# Reading a minibinder's interface with a B3 domain protein from Quillaja saponaria

The surface this binder covers on the target, a B3 domain-containing protein from Quillaja saponaria, runs from a short helix bearing tyrosine and histidine, across strands studded with lysine and arginine, to a loop with an exposed isoleucine. The binder has 64 residues in three helices, and the third makes most of the contact.

Target sequence: MSTKIIIFKKKLSYADVKHKLHLPSRPQKKYLPQIAERCNYVDFDVQYGDEQNKHTFRLKLRYGISDPYKRAVISRGWRQVARDKGFREGDELIFYKVEGDCVNFKFEVLRKMMFFGQEIWGTCLGA

Starting binder: HSRLERVIIMSIELLKKYDISLNKLEETLIEVRGRSDKDAINVIEFVVEDLVEERKAEIARENQ

Here is the predicted structure of the unmutated complex.
Amino acid sequence: MSTKIIIFKKKLSYADVKHKLHLPSRPQKKYLPQIAERCNYVDFDVQYGDEQNKHTFRLKLRYGISDPYKRAVISRGWRQVARDKGFREGDELIFYKVEGDCVNFKFEVLRKMMFFGQEIWGTCLGA
Amino acid sequence: HSRLERVIIMSIELLKKYDISLNKLEETLIEVRGRSDKDAINVIEFVVEDLVEERKAEIARENQ
């Protein structure tokens, strides 16, 4: 099957889980949805893992209230998915594309579990 | 002032500028009590940004 092109990985913070997803400071920008000139956001579709249904997320550039640095945030649609899937602080999010698929974005969220003293990472599923 | 304190002060001023109640900010400050400053700042900024965006949209509709 096709190779994953990882755009970013991050450990989910409290704010990510409860509110909006901050992108890390240095994602692979060329693979992100592109925001048109004079706009500060773009809406894009994403699939959770191999699920067929799509979610619409909003990628938005914002300045902090006291911070001059522009940060990218995924806002629209994210919170509902995080609640439905039961994501938690400390889970590992992987945002990616599949090589050869120039349109679809995908993400997975993995949780560290202990199984007989060994760490394993399992995909978060809905409650 | 610490960065968190500055964000709180600036958030209050921003909400007052747009004539938005401080109730949601107060709830947010309770929510993030005991969290790191980084987590608290991120949550506060998300909440305040949403309130201001919603208020701006209301003002825009009123001016049609």
């Amino acid at each position: 099957m096709s190779t994953k092109i990882i755009i970013f990985k991050k450990k989910l913070s409290y704010a990510d889980v409860k509110h909006k997803l901050h992108l890390p400071s240095r994602p692979q920008k060329k693979y992100l949805p592109q925001i048109a000139e004079r706009c500060n956001y773009v809406d894009f579709d994403v699939q959770y893992g191999d699920e067929q249904n799509k979610h619409t997320f909003r990628l938005k550039l914002r300045y902090g209230i006291s911070d001059p640095y522009k940060r990218a945030v995924i806002s629209r649609g994210w919170r509902q998915v995080a609640r439905d899937k039961g994501f938690r602080e400390g889970d590992e999010l992987i945002f990616y594309k599949v090589e050869g698929d120039c349109v679809n974005f995908k993400f997975e969220v993995l949780r560290k579990m202990m199984f007989f003293g060994q760490e394993i990472w399992g995909t978060c599923l809905g409650a | 002032h610490s960065r968190l304190e500055r964000v709180i002060i600036m958030s209050i001023e921003l909400l007052k500028k747009y004539d938005i109640s401080l109730n949601k900010l107060e709830e947010t400050l309770i929510e993030v009590r005991g969290r790191s400053d980084k987590d608290a700042i991120n949550v506060i900024e998300f909440v305040v940004e949403d309130l201001v965006e919603e208020r701006k949209a209301e003002i825009a509709r009123e001016n049609q």

Nothing here is measured in a lab: every structure is computed, and each outcome reflects a prediction of the interface. Each trial makes several swaps in the binder and is compared with the baseline, the best design so far.

## Trial 1: S to D at position 11, D to L at 39, E to Q at 45

Binder S11 grazes target I65, and D39 sits near the like-charged target E89. Binder E45 forms a salt bridge with target R62, rests against G64 and I65, and hydrogen-bonds to the I65 backbone.

Predicted binding is sharply reduced, and the model cannot place the binder reliably. Glutamine keeps glutamate's length but lacks its charge, which may matter beside an arginine. The starting design remains the baseline.

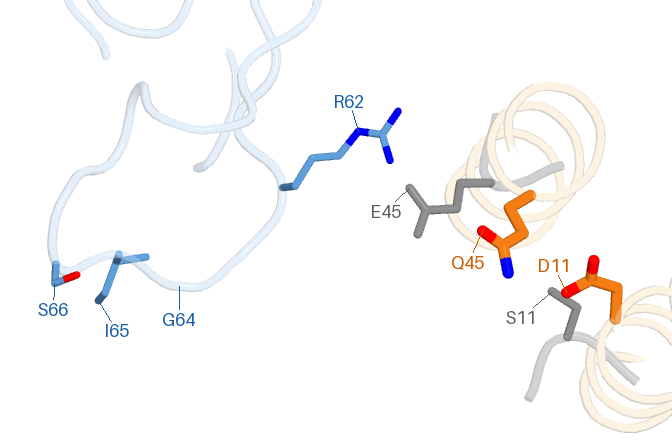
Swaps at binder positions 45 (E to Q) and 11 (S to D) near target R62, G64, I65 and S66, with old side chains gray, new ones orange and target residues blue. The close-ups each come from a single predicted structure, whose polar contacts are dashed; the discussion ignores those that don't recur across predictions.

## Trial 2: E to S at position 31, V to Y at 43, E to W at 45

Binder E31, in the second helix, hydrogen-bonds to target Y14 and H19. V43 nestles against those residues and A15, while E45 pairs with target R62.

The swaps are predicted to impair binding severely, leaving no dependable pose. Serine is probably too short for E31's bonds, and the new rings may crowd the interface.

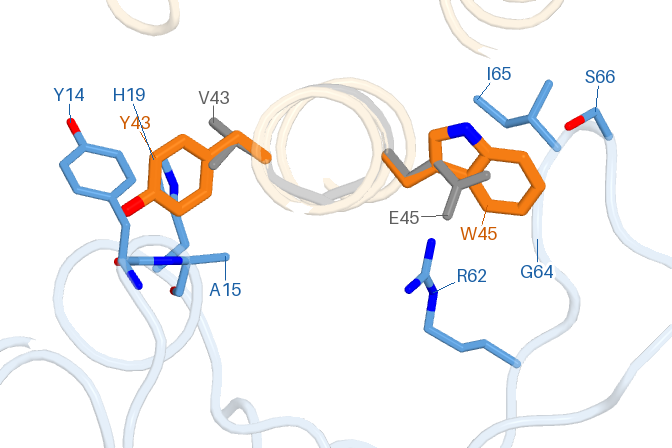
E to W at 45 and V to Y at 43, overlaid on the baseline pose near target Y14, H19, R62 and I65.

## Trial 3: R to K at position 3, E to Q at 31, F to L at 46

Binder R3 brushes target S66 and D67, and E31 bonds to the target helix. F46 lies centrally, against target A15, H19, K20, H22, R62 and V73.

These swaps are predicted to be very harmful, and the binder's placement becomes uncertain. Glutamine may hydrogen-bond less strongly than glutamate, and leucine offers nothing to the polar groups around position 46.

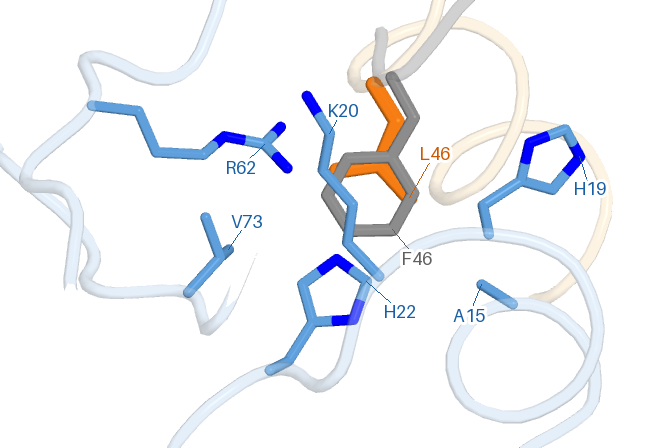
F to L at 46 among target A15, H19, K20, H22, R62 and V73.

## Trial 4: S to A at position 11, R to Y at 35, D to M at 39

Binder R35, in a loop, leans on target Y14 and pairs with E89. D39 is also near target E89, and S11 skims target I65.

Predicted binding falls steeply, with no trustworthy pose. Removing the like charge at 39 brings no net gain here, perhaps because that spot suits a small polar group.

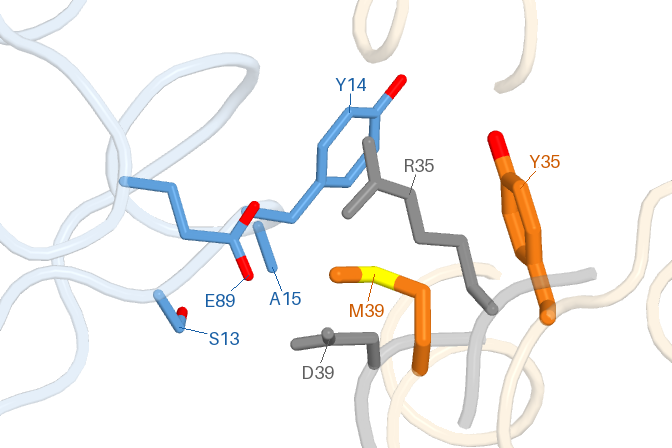
D to M at 39 and R to Y at 35, overlaid on the baseline pose near target S13, Y14, A15 and E89.

## Trial 5: E to F at position 31, R to K at 35, E to D at 49

Binder E31 and R35 both touch target Y14. E49, in the third helix, forms salt bridges with target K60 and R62.

Predicted binding is greatly reduced, and no clear pose emerges. Phenylalanine cannot replace E31's hydrogen bonds, and the shorter aspartate may struggle to span the basic pair.

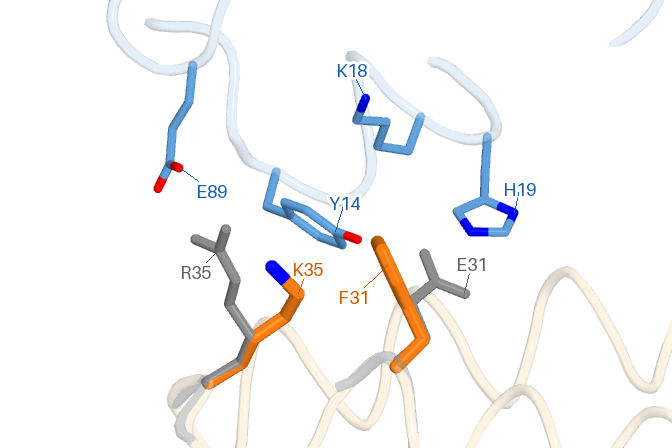
E to F at 31 and R to K at 35, overlaid on the baseline pose near target Y14, K18, H19 and E89.

## Trial 6: E to S at position 45, F to H at 46, V to I at 47

Binder E45 and F46 both meet target R62, while V47 only grazes target H19.

The combination is predicted to be strongly harmful, and its pose is unresolved. Serine gives up both reach and charge at 45, a plausible cause.

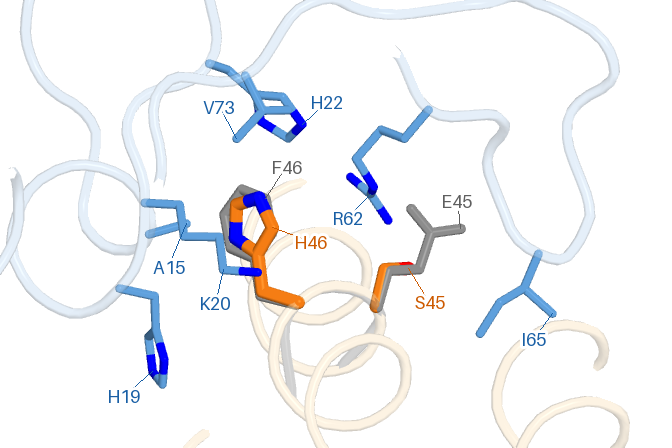
F to H at 46 and E to S at 45, overlaid on the baseline pose near target H19, H22, R62 and I65.

## Trial 7: R to E at position 3, V to A at 43, F to Y at 46

Binder R3 lies at the edge of the target's S66 and D67 loop. V43 and F46 share contact with target A15 and H19.

Predicted binding is reduced, with no reliable placement. Alanine may leave a gap against the target helix, and E3 may repel target D67, so the tyrosine cannot be judged alone.

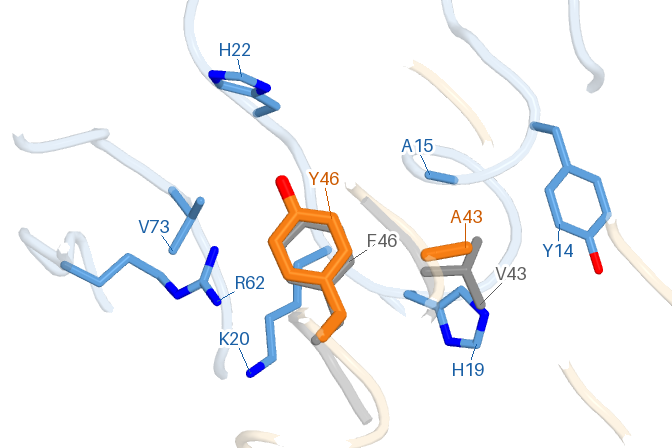
F to Y at 46 and V to A at 43 near target Y14, A15, H19 and R62.

## Trial 8: R to E at position 35, N to D at 42, D to S at 50

Binder R35 pairs with target E89, N42 touches target H22, and D50 pairs with target K20.

The swaps are predicted to impair binding heavily, and the pose is uncertain. E35 would probably face another acid, while S50 leaves target K20 without that charged partner.

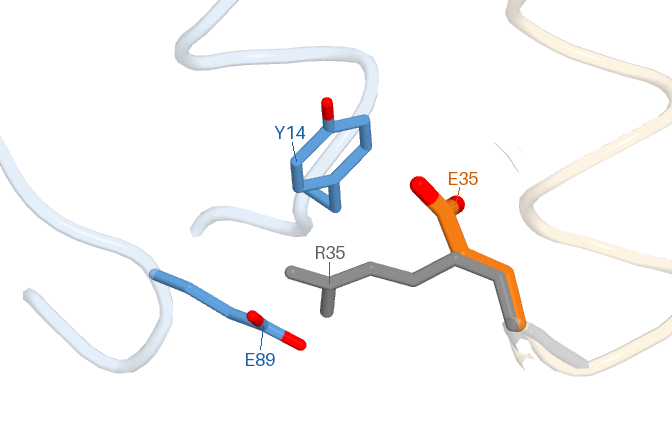
R to E at 35, overlaid on the baseline pose near target Y14 and E89.

## Trial 9: M to S at position 10, E to L at 31, D to S at 39

Binder M10, in the first helix, covers target I65 and S66. E31 bonds to target Y14 and H19, and D39 neighbors target E89.

Predicted binding drops sharply, without a credible pose. Losing greasy cover at 10 and hydrogen bonds at 31 could loosen opposite ends of the site.

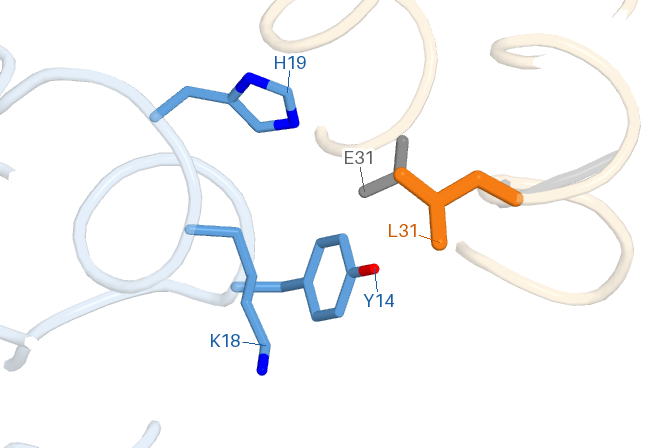
E to L at 31, overlaid on the baseline pose near target Y14, K18 and H19.

## Trial 10: I to V at position 20, R to K at 33, R to K at 35

Binder I20 and R33 sit in loops without lasting target contact. R35 touches target Y14 and E89.

Conservative as they are, the swaps are predicted to be harmful, and the model settles on no pose. The contacts do not explain why.

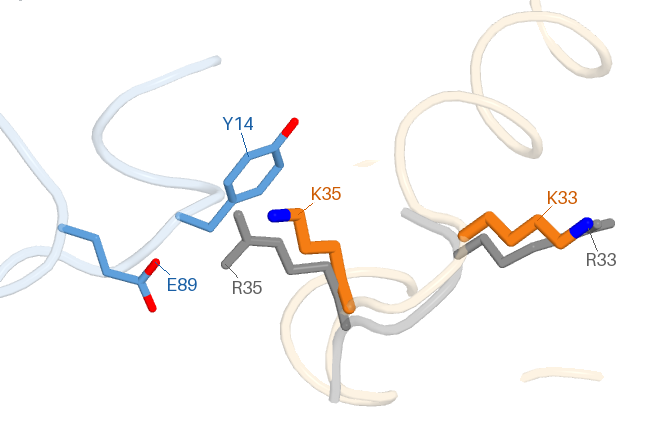
R to K at 35 and at 33, with target Y14 and E89.

## Trial 11: E to N at position 31, F to V at 46, E to M at 49

Binder E31 bonds to target Y14 and H19, F46 occupies the center, and E49 pairs with target K60 and R62.

Predicted binding is much reduced, and placement is unreliable. The swaps remove binder acids that face a basic target surface, which likely costs attraction.

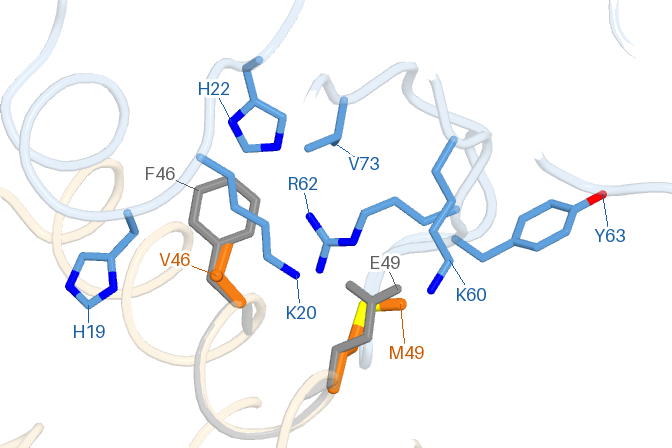
F to V at 46 and E to M at 49, overlaid on the baseline pose near target H19, K20, K60 and R62.

## Trial 12: V to Y at position 7, N to L at 42, E to F at 45

Binder V7 brushes target I65 and S66, N42 touches target H22, and E45 bonds to the target's I65 backbone.

The set is predicted to be very harmful, with no convincing pose. Although target I65 is hydrophobic, its backbone and nearby R62 probably call for a polar partner at 45.

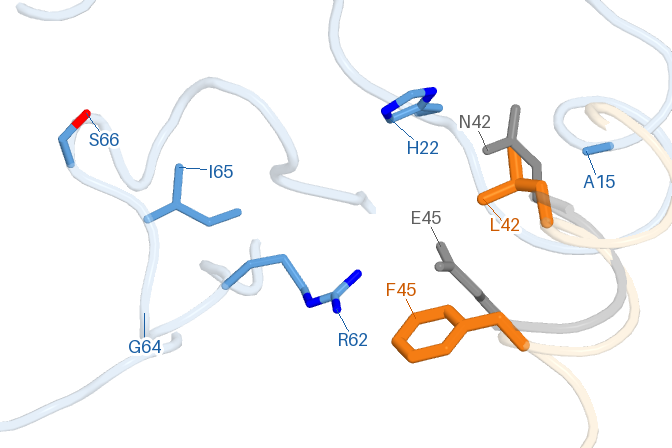
E to F at 45 and N to L at 42 near target H22, R62 and I65.

## Trial 13: N to I at position 42, E to Q at 45, E to L at 49

Binder N42 rests on target H22, while E45 and E49 share target R62.

The swaps are predicted to impair binding badly, again without a firm pose. Stripping both acids probably leaves the arginine's charge unbalanced.

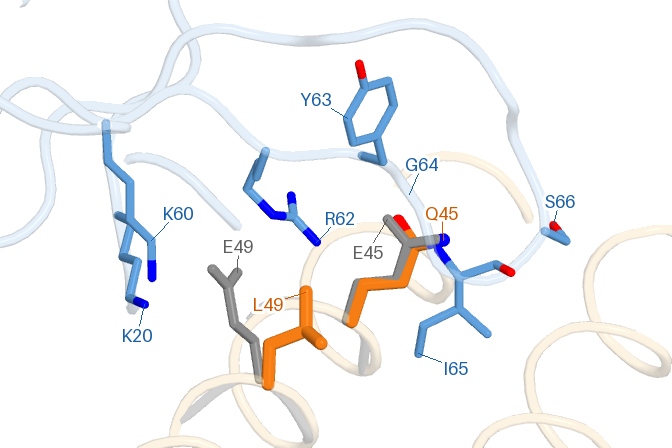
E to Q at 45 and E to L at 49, overlaid on the baseline pose near target K60, R62 and I65.

## Trial 14: R to Q at position 35, F to Y at 46, K to I at 56

Binder R35 meets target Y14 and E89, F46 sits among target H19, K20, H22 and R62, and K56 has no lasting target contact.

Predicted binding is improved, and all three swaps enter the baseline. Q35 still leans on target Y14, so the E89 salt bridge is dispensable here. Y46 touches target H19, K20 and V73, while I56 stays clear. Binder D39 gains hydrogen bonds to target S13 and the A15 backbone, and E45 pairs with target R71, though N42 leaves H22. These new polar contacts may explain the gain, but no single swap can claim it.

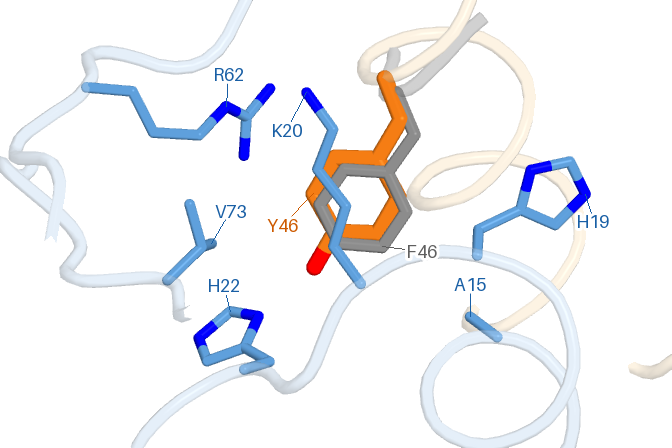
F to Y at 46 among target A15, H19, K20, H22, R62 and V73.

## Trial 15: I to E at position 30, Y to D at 46, I to L at 59

Binder Y46 lies against target H19, K20 and V73. Neither I30 nor I59 keeps contact with the target.

The swaps are predicted to be helpful, and all are carried forward. D46 still touches target H19 and K20, and adds a hydrogen bond to H22 and a salt bridge with R62. Binder N42 regains target H22 but loses a hydrogen bond to R71. An acid seems to suit this basic center, although E30 and L59 could contribute without touching the target.

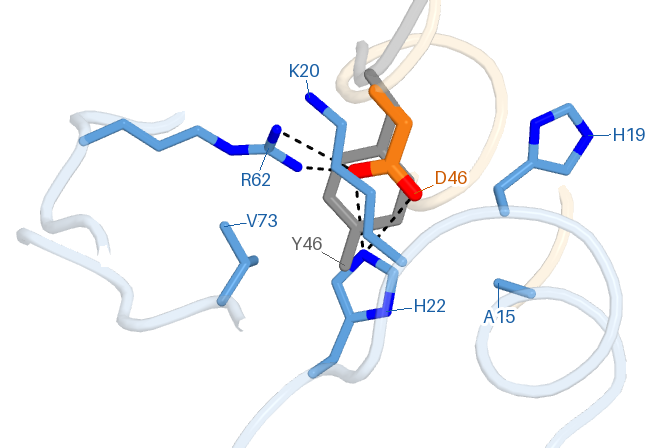
Y to D at 46 among target A15, H19, K20, H22, R62 and V73.

## Trial 16: E to V at position 31, D to Q at 46, E to A at 53

Binder E31 bonds to target Y14 and H19, D46 to target H22 and R62, and E53 to target K60.

Predicted binding is sharply reduced, and no dependable pose remains. Removing acids along the whole interface is the likely reason.

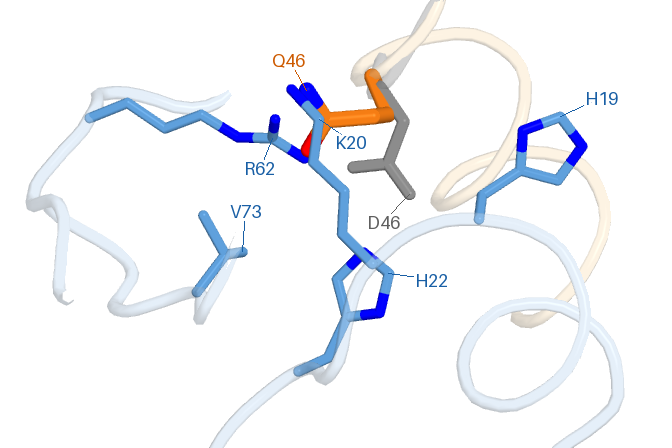
D to Q at 46, overlaid on the baseline pose near target H19, K20, H22 and R62.

## Trial 17: V to A at position 7, D to Y at 46, E to D at 49

Binder V7 now rests on target I65. D46 pairs with target R62, and E49 reaches target K20, K60 and R62.

The changes are predicted to impair binding greatly. A7 merely skims the target loop, Y46 bonds to target H22 but cannot form the salt bridge, and D49 pairs only with target R62. Binder N42 also leaves H22. The thinner charge network probably hurts, suggesting that length matters at 49.

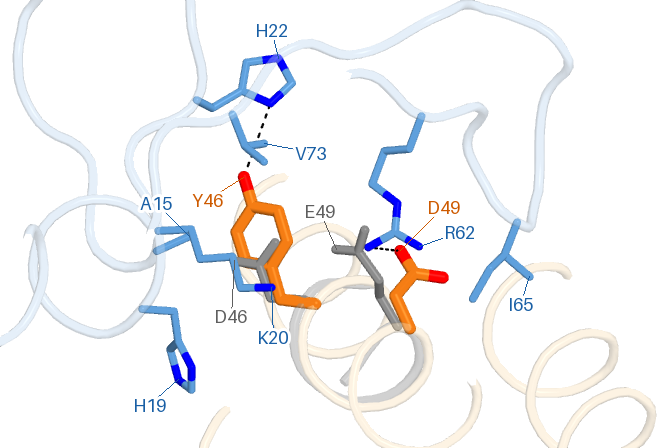
D to Y at 46 and E to D at 49 near target H19, K20, H22 and R62.

## Trial 18: S to M at position 11, E to V at 31, V to F at 48

Binder S11 grazes target I65 and V48 sits against it, while E31 bonds to target Y14 and H19.

Predicted binding is greatly reduced. M11 and F48 both contact target I65, and N42 gains a bond to target R71. However, V31 only brushes target Y14, and D39 loses its bonds to the Y14 and A15 backbone. Extra bulk at the loop apparently cannot offset a loosened hold on the target helix.

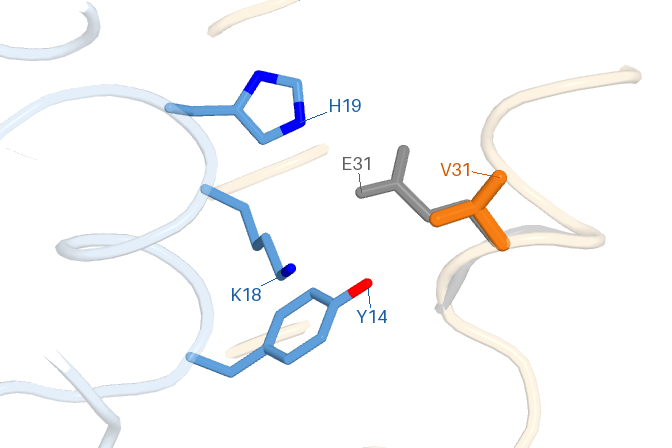
E to V at 31 beside target Y14, K18 and H19.

## Trial 19: R to E at position 3, E to D at 45, V to A at 47

Binder R3 now pairs with target D67. E45 bonds to the target's I65 backbone and pairs with R71, while V47 grazes target H19.

The swaps are predicted to be very harmful. E3 just brushes target S66, and D45 rests on target R62 without its former bonds. A47 loses contact, and D46 slips off target H19. Charge alone seems insufficient at 45 without glutamate's reach.

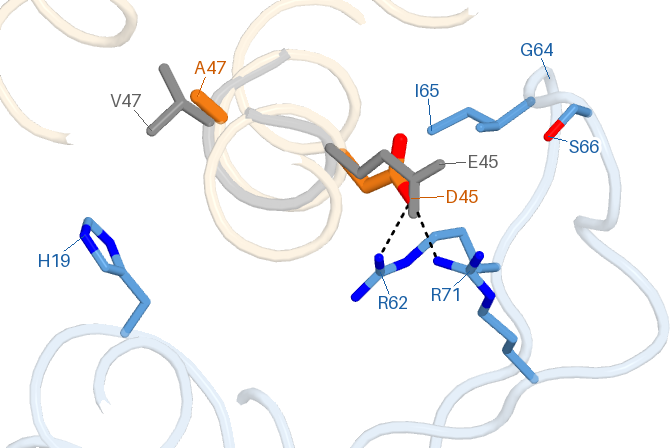
E to D at 45 and V to A at 47 near target H19, R62, I65 and R71.

## The final design

The best design comes from trial 15. Relative to the start it carries E30, Q35, D46, I56 and L59. Its predicted binding is greatly improved, and its interface is modelled with confidence.

Final binder: HSRLERVIIMSIELLKKYDISLNKLEETLEEVRGQSDKDAINVIEDVVEDLVEERIAELARENQ

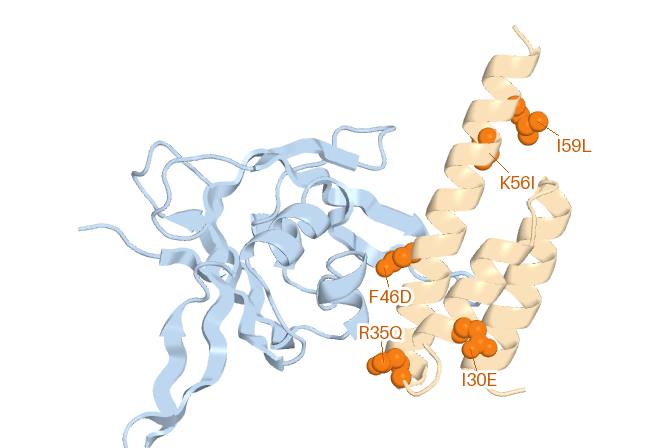
The final complex, with the target pale blue, the binder pale orange and side chains that differ from the start as orange spheres.

## What this target wants

Because the swaps always come in groups, these preferences are inferences. The predictions favor an acidic face on the binder's third helix: D46 for target H22 and R62, E49 for K20, K60 and R62, D50 for K20, and E53 for K60. They favor glutamate's full length at 49, and also at 45, where it reaches target R71 and the I65 backbone.

At the target helix, the predictions favor hydrogen bonding from binder E31 and D39, a compact V43, and neutral Q35 against target Y14. At the target loop, they favor modest hydrophobic side chains around I65, namely binder V7, M10 and V48, with R3 opposite target D67.

They disfavor neutralizing the interface acids, shortening the glutamates, or replacing E31 or E45 with large rings. Every variant that alters binder position 31, 45 or 49 has reduced predicted binding.